Designing a minibinder against a dinoflagellate glutathione S-transferase

Our target was a glutathione S-transferase from Dinophyceae, possibly just one domain of the protein.

Target sequence: MKSYKLIYFDARGVAETCRLLFAAAKQPYEDVRLSLTFGKPGDFSTVSRPEFDDMKAKGDLDVSLGKVPLLEVDGKKIGQSKAIERYLAADFGMMGGSSVEAAQVDMLGETIRDIKEAYQKAKGVKEEEKAAALEKWFKEDLPDWVKKAEKSIPPGSGPFLVGGKISLADLQWYMFLGCGAMCGLA

The starting binder, 63 residues long: MKNGIRILKSAIEVFKEFYEVFRDDEDLEEAIRNLLEFLRNFGGISKEEEDEIYKAFERVRRR

Here is the predicted structure of the unmutated complex.
Amino acid sequence: MKSYKLIYFDARGVAETCRLLFAAAKQPYEDVRLSLTFGKPGDFSTVSRPEFDDMKAKGDLDVSLGKVPLLEVDGKKIGQSKAIERYLAADFGMMGGSSVEAAQVDMLGETIRDIKEAYQKAKGVKEEEKAAALEKWFKEDLPDWVKKAEKSIPPGSGPFLVGGKISLADLQWYMFLGCGAMCGLA
Amino acid sequence: MKNGIRILKSAIEVFKEFYEVFRDDEDLEEAIRNLLEFLRNFGGISKEEEDEIYKAFERVRRR
């Protein structure tokens, strides 16, 4: 039986898809949640992360380039949220039923990355133009991206995106639509 | 398959699958509201599909 420890802040953030993967597999794991507090709400210049800072100073985060999330599997460390997600999904049988389906799962996840990049570009305007740009994004651009992404979904009869059963693509798109790039958390 | 609907139907099924994990979590309610607002802005959802989503949401909120 593998020992899993997921290390992230006490927040959803980019770790939430990893937590959903553990829940989907009904796989016990140690959910390590590092404190993250603000002296002034939403002001990152006032952020306090004492456990994170201590881990970083001790070299505990070197494999993850000084960042979280970090996954430990039987003492072996994997950083990068997308790498962790792919590892867990493969380990739990959630990367489709074939190498082609695994590539299709990856393709649908990479589309989310493209949309997030387009969002960053769209909001990279002058402050006085930002409200109009964001209104256009949510009313026009994002729905158009989702319509295009629909064209890339493999043929199938079930509600899940690849292979007729739940996969990483389903979890990633759920997180994206519900709280991810639409609210800026992923 | 109707335009834009497979991604949304997948999201509904993920929501149904994990509602017990999230039922007492205020972040779940926010996620559901974001999905419903996205569906309204998306504009490609049928009345029947919208009703299906509201029914799924109310089942989660009920207990």
């Amino acid at each position: 039986m593998k020992s899993y420890k997921l290390i992230y802040f006490d927040a959803r953030g980019v770790a939430e898809t990893c937590r959903l993967l553990f829940a989907a597999a009904k796989q016990p794991y140690e959910d390590v949640r590092l404190s993250l507090t603000f002296g002034k709400p939403g002001d990152f210049s006032t952020v306090s992360r004492p456990e994170f800072d201590d881990m970083k100073a001790k070299g505990d985060l070197d494999v993850s380039l000084g960042k979280v999330p970090l996954l430990e599997v039987d003492g072996k460390k994997i950083g990068q949220s997308k790498a962790i997600e792919r590892y867990l999904a493969a380990d739990f049988g959630m990367m489709g039923g074939s190498s082609v389906e695994a590539a299709q799962v990856d393709m649908l996840g990479e589309t989310i990355r493209d949309i997030k990049e387009a969002y960053q570009k769209a909001k990279g305007v002058k402050e006085e133009e930002k409200a109009a740009a964001l209104e256009k994004w949510f009313k026009e651009d994002l729905p158009d991206w989702v319509k295009k992404a629909e064209k890339s979904i493999p043929p199938g009869s079930g509600p899940f995106l690849v292979g007729g059963k739940i996969s990483l693509a389903d979890l990633q798109w759920y997180m994206f639509l519900g709280c991810g790039a639409m609210c800026g958390l992923a | 398959m109707k335009n834009g609907i497979r991604i949304l139907k997948s999201a509904i099924e993920v929501f149904k699958e994990f509602y017990e994990v999230f039922r007492d979590d205020e972040d779940l309610e926010e996620a559901i509201r974001n999905l419903l607002e996205f569906l309204r802005n998306f504009g490609g959802i049928s009345k029947e599909e919208e009703d299906e989503i509201y029914k799924a949401f109310e089942r989660v909120r009920r207990r």

The site was a largely hydrophobic surface of helices and loops. The binder's first helix ran from the target's Glu150 and Ile153, past Phe160, Asp170 and Tyr174, to Leu20 and Ala23. Its second helix stretched from the target's Arg12 to Leu142, Pro143 and Val146.

Every structure here was a computed model, and every binding outcome a prediction drawn from such models, with nothing measured. Each step changed the best design so far, which we will call the parent. Replaced residues always belonged to the binder, and the partners they touched to the target.

Step 1. Consider G4M+S10R+F38R. Gly4 grazed the target's Glu150, Ser10 touched Leu161 and hydrogen-bonded to Asp170, and Phe38 lay against Leu142, Val146, Leu177 and Met182. Relative to the parent, predicted affinity was sharply lowered. The binder could not be placed reliably, so the new contacts were unknown. Arginine may have been too bulky at position 10 or too polar at 38, but neither was tested alone.

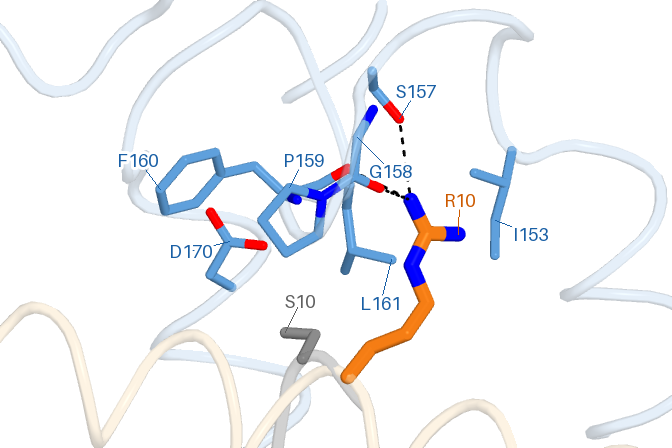
S10R near target Leu161 and Asp170, with the old side chain gray, the new one orange and target residues blue. Only one of the repeated predictions is pictured each time, with dashes for its possible hydrogen bonds; the text counts only contacts that most of the models share.

Step 2. K2H changed a loop lysine that had no lasting contact with the target. There was reason to expect binding neither stronger nor weaker, and the parent stayed. Histidine found no steady partner either, which probably explained the indifference.

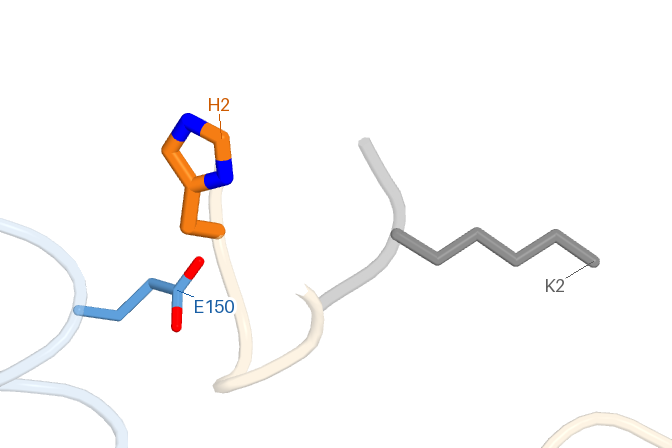
K2H near target Glu150, with the old binder laid onto the new pose.

Step 3. In F38L+N41E+F42M, Phe38 had occupied the target's patch around Leu142, Asn41 had no regular partner, and Phe42 had rested on Pro143, Val146 and Lys147. The variant came out at predicted parity and was not kept. Leu38 touched Leu142, Pro143 and Leu177, Met42 preserved the old partners, and Glu41 formed a salt bridge with Lys139. Binder Asp25 lost its bridge to target Arg12. Other hydrophobic side chains seemed tolerable here, although gains and losses may have cancelled.

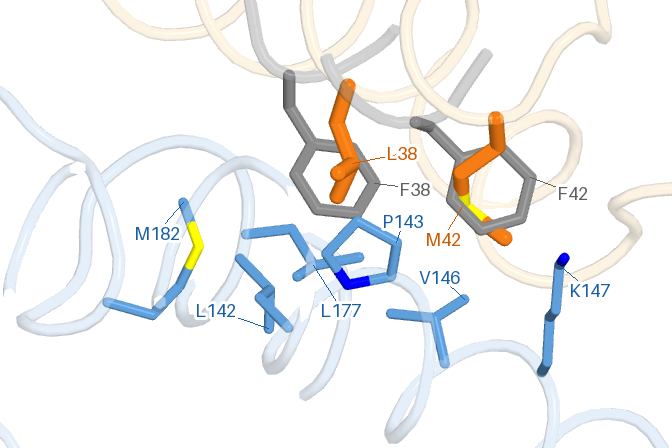
F38L and F42M among target Leu142, Pro143, Val146, Lys147 and Leu177.

Step 4. Consider K9R+E17I+L35I. Lys9 skimmed the target's Pro159, Glu17 had no steady contact, and Leu35 leaned on Tyr174. Predicted affinity was raised, and this became the parent. Arg9 still only skimmed Pro159, Ile17 brushed Phe160 and Ile166, and Ile35 added Leu177 and Gly178 to Tyr174. Broader hydrophobic contact plausibly outweighed the loss of binder Asp25's salt bridge, though no single replacement could take the credit.

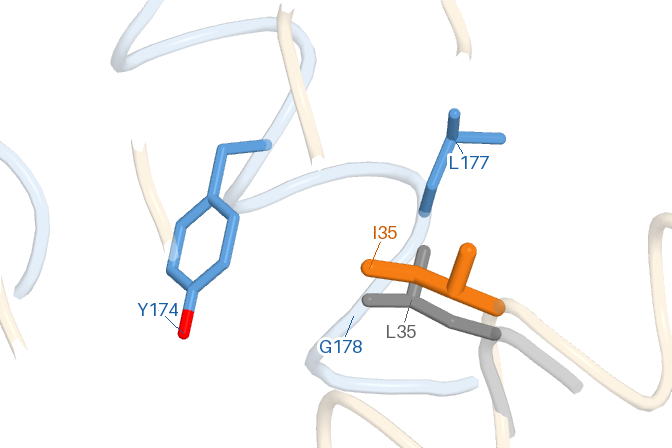
L35I beside target Tyr174, Leu177 and Gly178.

Step 5. E13H replaced a first-helix glutamate lying across the target's Pro159 and Phe160. The models gave reason to expect weaker binding, so we kept the parent. Histidine held Pro159 but let go of Phe160. Perhaps its short, rigid side chain followed this loop less well than the flexible stem of glutamate.

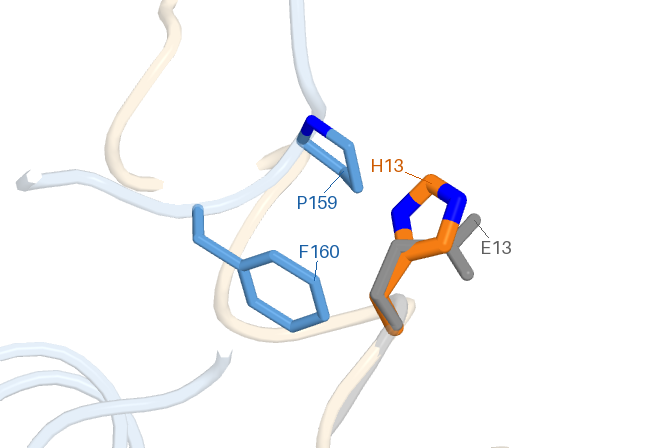
E13H beside target Pro159 and Phe160.

Step 6. I7N changed an isoleucine that nestled among the target's Ala149, Ile153 and Trp173, its backbone hydrogen-bonded to Glu150. The result was a large predicted loss of affinity. The binder shifted, Asn7 only grazed Pro159 and Tyr174, and neighboring Arg6 lost its hold on Glu150, Ile153 and Pro154. Ile7 was apparently an anchor, and a polar amide, costly to pull out of water, could not fill that role.

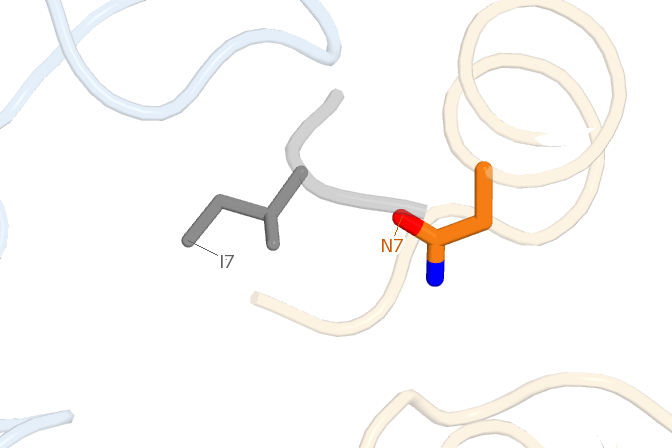
I7N, with the old binder laid onto the new pose and no target residue near enough to draw.

Step 7. Consider F18W+V21M+I35M. Phe18 contacted the target's Leu20, Ala23, Ala24, Leu171 and Tyr174, Val21 brushed Ala23, and Ile35 met Tyr174, Leu177 and Gly178. Against the parent, modelled affinity was lowered. Trp18 and Met35 kept the same partners and Met21 settled onto Ala23, while binder Phe22 left target Leu20. Crowding was possible, but the contacts explained little.

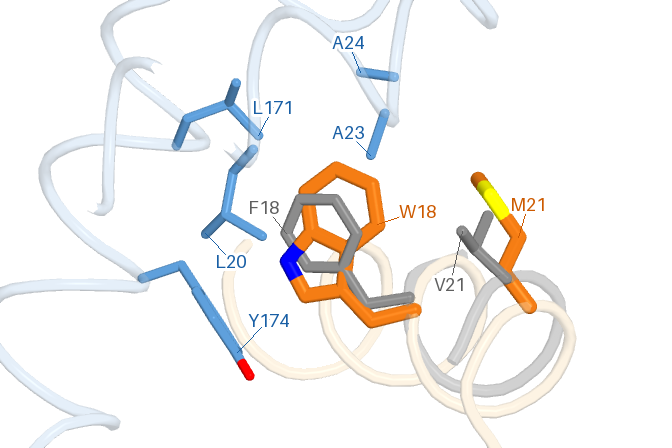
F18W and V21M near target Leu20, Ala23, Ala24, Leu171 and Tyr174.

Step 8. F38M+N41D+F42H returned to the second helix. In this parent, Phe38 touched the target's Leu142, Pro143, Val146 and Leu177, Asn41 touched Lys139, and Phe42 covered Pro143, Val146 and Lys147. We had reason to expect much weaker binding. Met38 retained only Leu142 and Leu177, His42 only Pro143, and Asp41 nothing steady. Binder Glu30 also lost a salt bridge to target Arg12. Unlike step 3, this combination left Val146 without either of these partners, a plausible part of the cost.

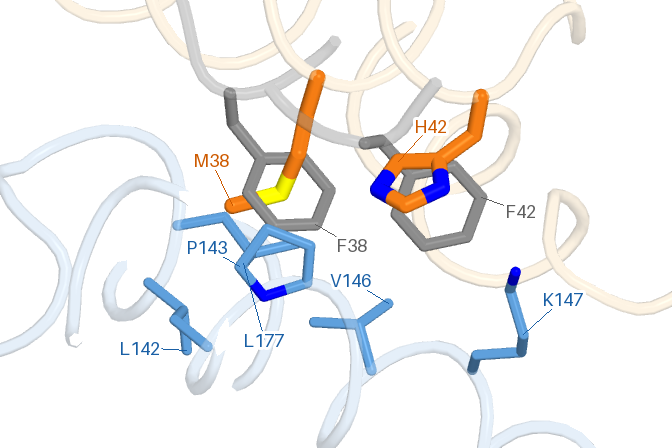
F38M and F42H near target Leu142, Pro143, Val146, Lys147 and Leu177.

Step 9. In F15L+F18L+V21I, Phe15 had only grazed the target's Tyr174, Phe18 had spanned the surface from Leu20 to Tyr174, and Val21 had brushed Ala23. The variant gave a predicted affinity gain and became the parent. Leu15 now sat against Tyr174 and Ile21 against Ala23, while Leu18 kept just Leu20 and Tyr174. Beside step 7, this suggested that fit mattered more than bulk, although the replacements were never separated.

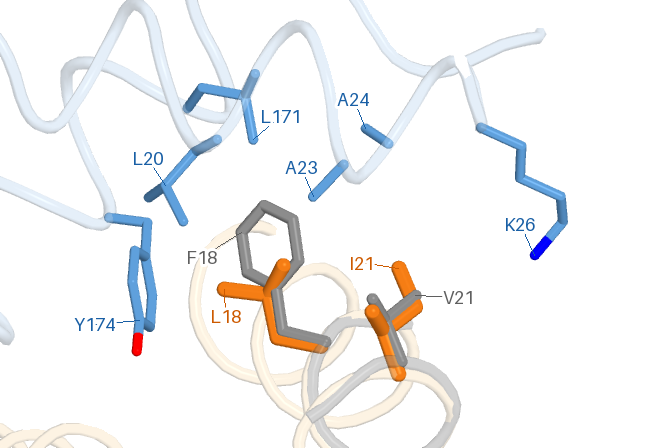
F18L and V21I near target Leu20, Ala23 and Tyr174.

Step 10. Consider L8F, at a first-helix leucine in glancing contact with the target's Leu177. Relative to the parent, predicted affinity was raised, and the replacement was carried forward. Phe8 itself merely skimmed Glu150. Elsewhere, binder Phe42 gained a backbone hydrogen bond to target Lys147, and binder Ile17 left Phe160. The ring may have adjusted how the binder sat, but its own contacts did not explain the gain.

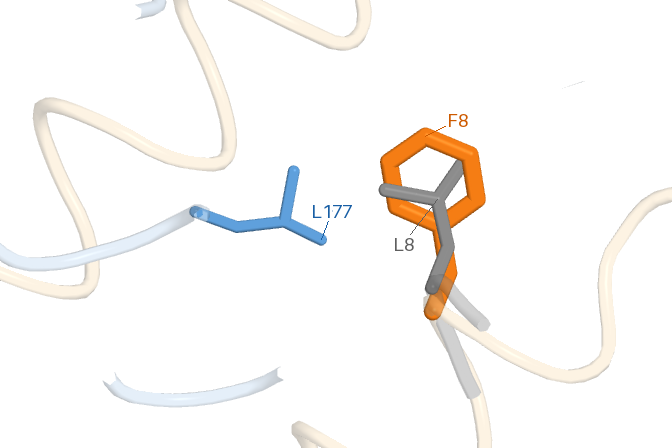
L8F near target Leu177.

Step 11. With V14M+I21Q+N34S, we changed a valine set against the target's Asp170, Leu171 and Tyr174, an isoleucine on Ala23, and an asparagine hydrogen-bonded to the backbone of Gly178. Binding was expected to be far weaker. Met14 reached additionally to Phe160 and Ile166, while Gln21 and Ser34 hydrogen-bonded to the backbones of Ala23 and Leu177, respectively. However, binder Phe38 lost Pro143 and Phe42 lost its hydrogen bond. The longer methionine might have wedged the helix outward, though it was not tried alone.

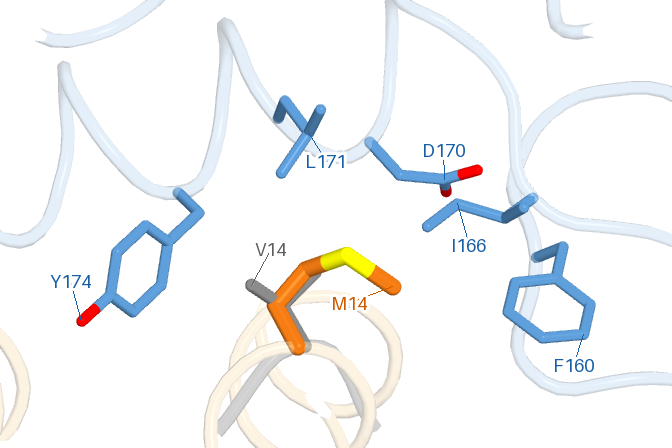
V14M among target Phe160, Ile166, Asp170, Leu171 and Tyr174.

Step 12. I5N altered a loop residue whose backbone hydrogen-bonded to the target's Glu150. This variant showed a predicted loss of affinity. Asn5 made only faint contact with Glu150, and the bond was gone. Since that bond came from the main chain, isoleucine had probably helped by holding the loop in a suitable shape.

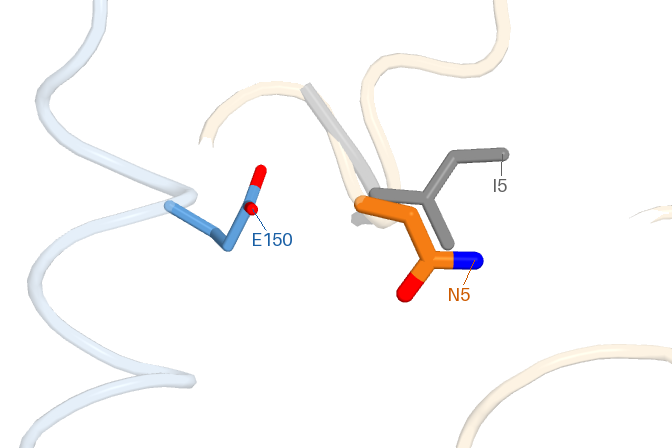
I5N beside target Glu150.

Step 13. Consider E30A+E37Y+G44N. Glu30 formed a salt bridge with the target's Arg12, while Glu37 grazed Ala186 and Gly44 grazed Lys147. Computed affinity fell below the parent's. Ala30 just brushed Gly178, Tyr37 lay on Leu185, and Asn44 had no steady partner. Binder Phe38 and Phe42 loosened as in step 11. Losing the charge pair likely contributed, though the other replacements could have shared the blame.

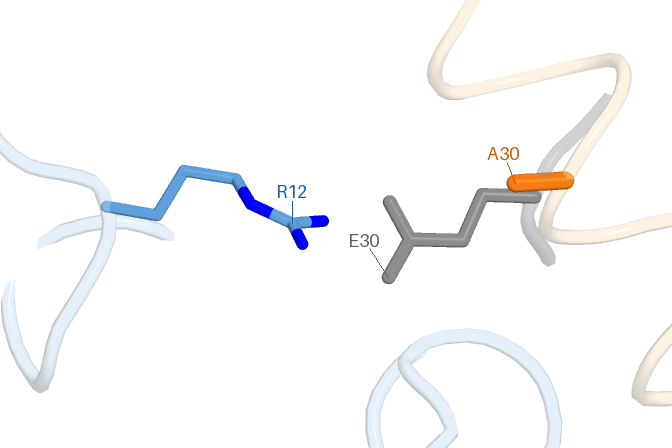
E30A near target Arg12.

Step 14. F42I+K55R+R61K changed the ring covering the target's Pro143, Val146 and Lys147, along with third-helix residues that had no lasting target contact. There was reason to expect weaker binding. Ile42 reached only Pro143 and lacked the backbone hydrogen bond to Lys147, while Arg55 and Lys61 remained unengaged. The shorter reach at position 42 was the likeliest cause, though it was not isolated.

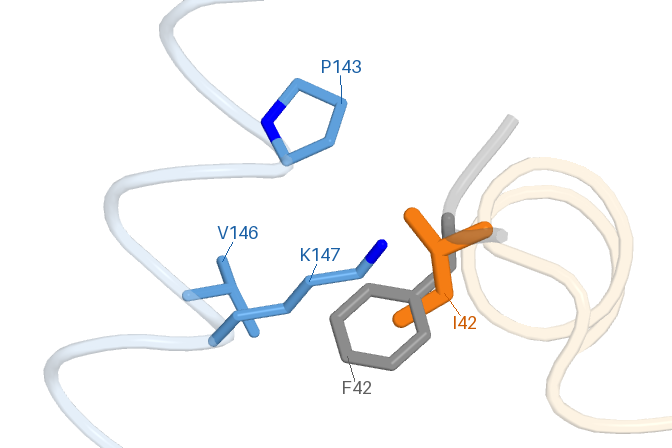
F42I beside target Pro143, Val146 and Lys147.

Step 15. G43I replaced a glycine in the loop after the second helix, in light contact with the target's Lys147. The prediction was an affinity loss. Ile43 found no steady partner, binder Phe42 lost its hydrogen bond, and Phe38 slipped off target Pro143. Glycine allows backbone angles that isoleucine resists, so the turn may have needed that freedom.

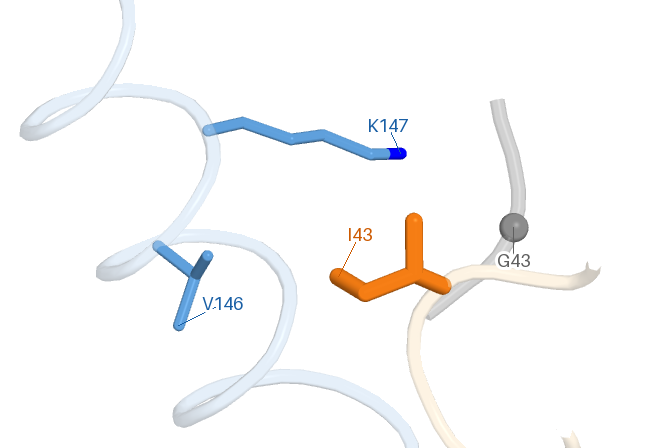
G43I near target Val146 and Lys147.

Step 16. Consider L15I+D27N+I35G. Leu15 touched the target's Tyr174, Asp27 paired with Arg12 while sitting near the like charge of Glu16, and Ile35 lay on Tyr174, Leu177 and Gly178. Predicted affinity was greatly lowered. Ile15 kept Tyr174, but Asn27 disengaged and Gly35 only skimmed Gly178. The binder shifted, and its Glu30 also lost Arg12. Removing both a charge and a hydrophobic side chain probably unseated the second helix, which glycine could also have destabilized.

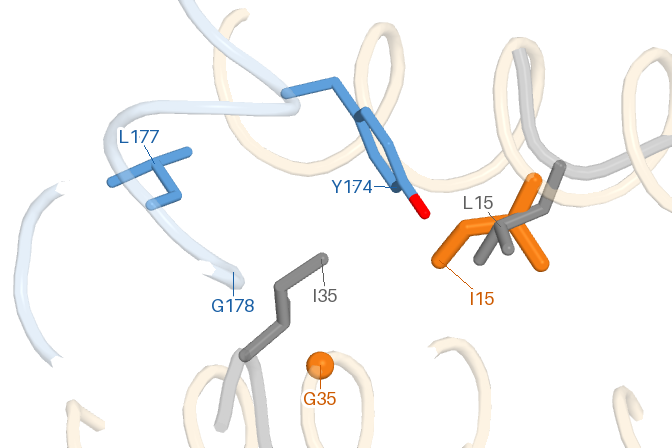
I35G and L15I near target Tyr174, Leu177 and Gly178.

Step 17. R63Q changed the binder's C-terminal arginine, which had no regular partner on the target. Binding was expected to be about as strong as before, and the parent stayed. Glutamine was equally unengaged, so the charge at this tail presumably mattered little.

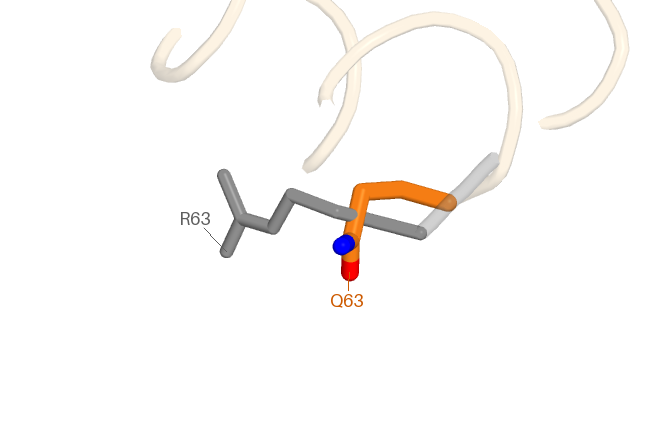
R63Q, with no target residue near enough to draw.

Step 18. In R6F+E13Y+F42L, Arg6 had touched the target's Ile153 and hydrogen-bonded to Glu150 and the backbones of Pro154 and Phe160. Glu13 had lain on Pro159 and Phe160, and Phe42 on Pro143, Val146 and Lys147. The variant showed a large predicted loss. Phe6 kept Glu150 and Ile153 and spread along Gly158 to Leu161, but its ring could not donate arginine's hydrogen bonds to the target backbone. Tyr13 kept its partners, and Leu42 held only Pro143. The added packing apparently could not repay the losses at positions 6 and 42.

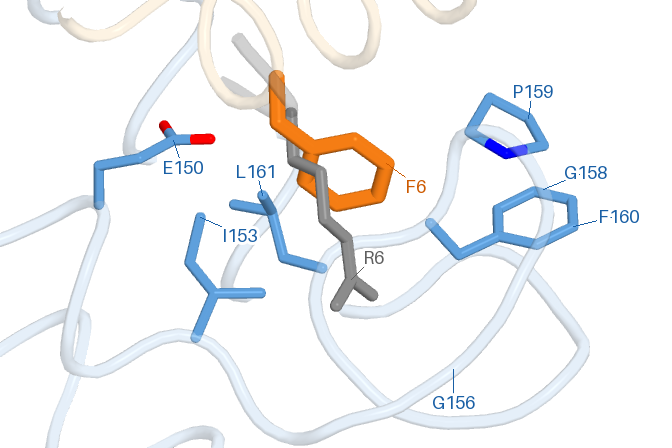
R6F near target Glu150, Ile153 and the loop from Gly158 to Leu161.

The best design overall came from step 10 and carried L8F+K9R+F15L+E17I+F18L+V21I+L35I. Its interface was confidently modelled, and its predicted binding was far better than at the start.

Final sequence: MKNGIRIFRSAIEVLKILYEIFRDDEDLEEAIRNILEFLRNFGGISKEEEDEIYKAFERVRRR

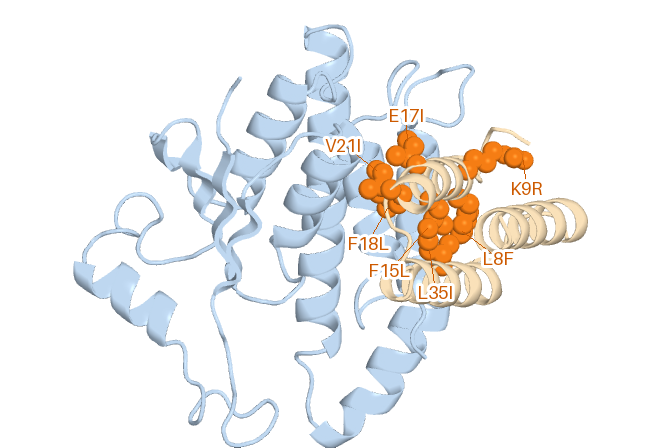
The final complex, with the target pale blue, the binder pale orange and side chains that differ from the start as orange spheres.

So what did this target want? On the binder's first helix, the predictions favored a hydrophobic anchor, Ile7, against target Ile153 and Trp173, with Ile5 before it and Phe8 after it. They preferred glutamate to histidine at position 13. The best design also kept Arg6 and Ser10 as hydrogen-bond donors, and used compact aliphatic residues at 14, 15, 18 and 21 over target Tyr174, Leu20 and Ala23, although that evidence came from combined replacements.

With the same caution, the predictions favored acidic residues at binder positions 27 and 30 facing target Arg12, isoleucine at 35 by Leu177, and hydrophobic side chains at 38 and 42 long enough to cover Pro143 and Val146. Glycine suited the turn at 43, while positions 2 and 63 tolerated the changes tried. The models argued against putting polar groups on the hydrophobic anchors, shortening the reach of position 42, and giving up hydrogen bonds or salt bridges simply to add bulk.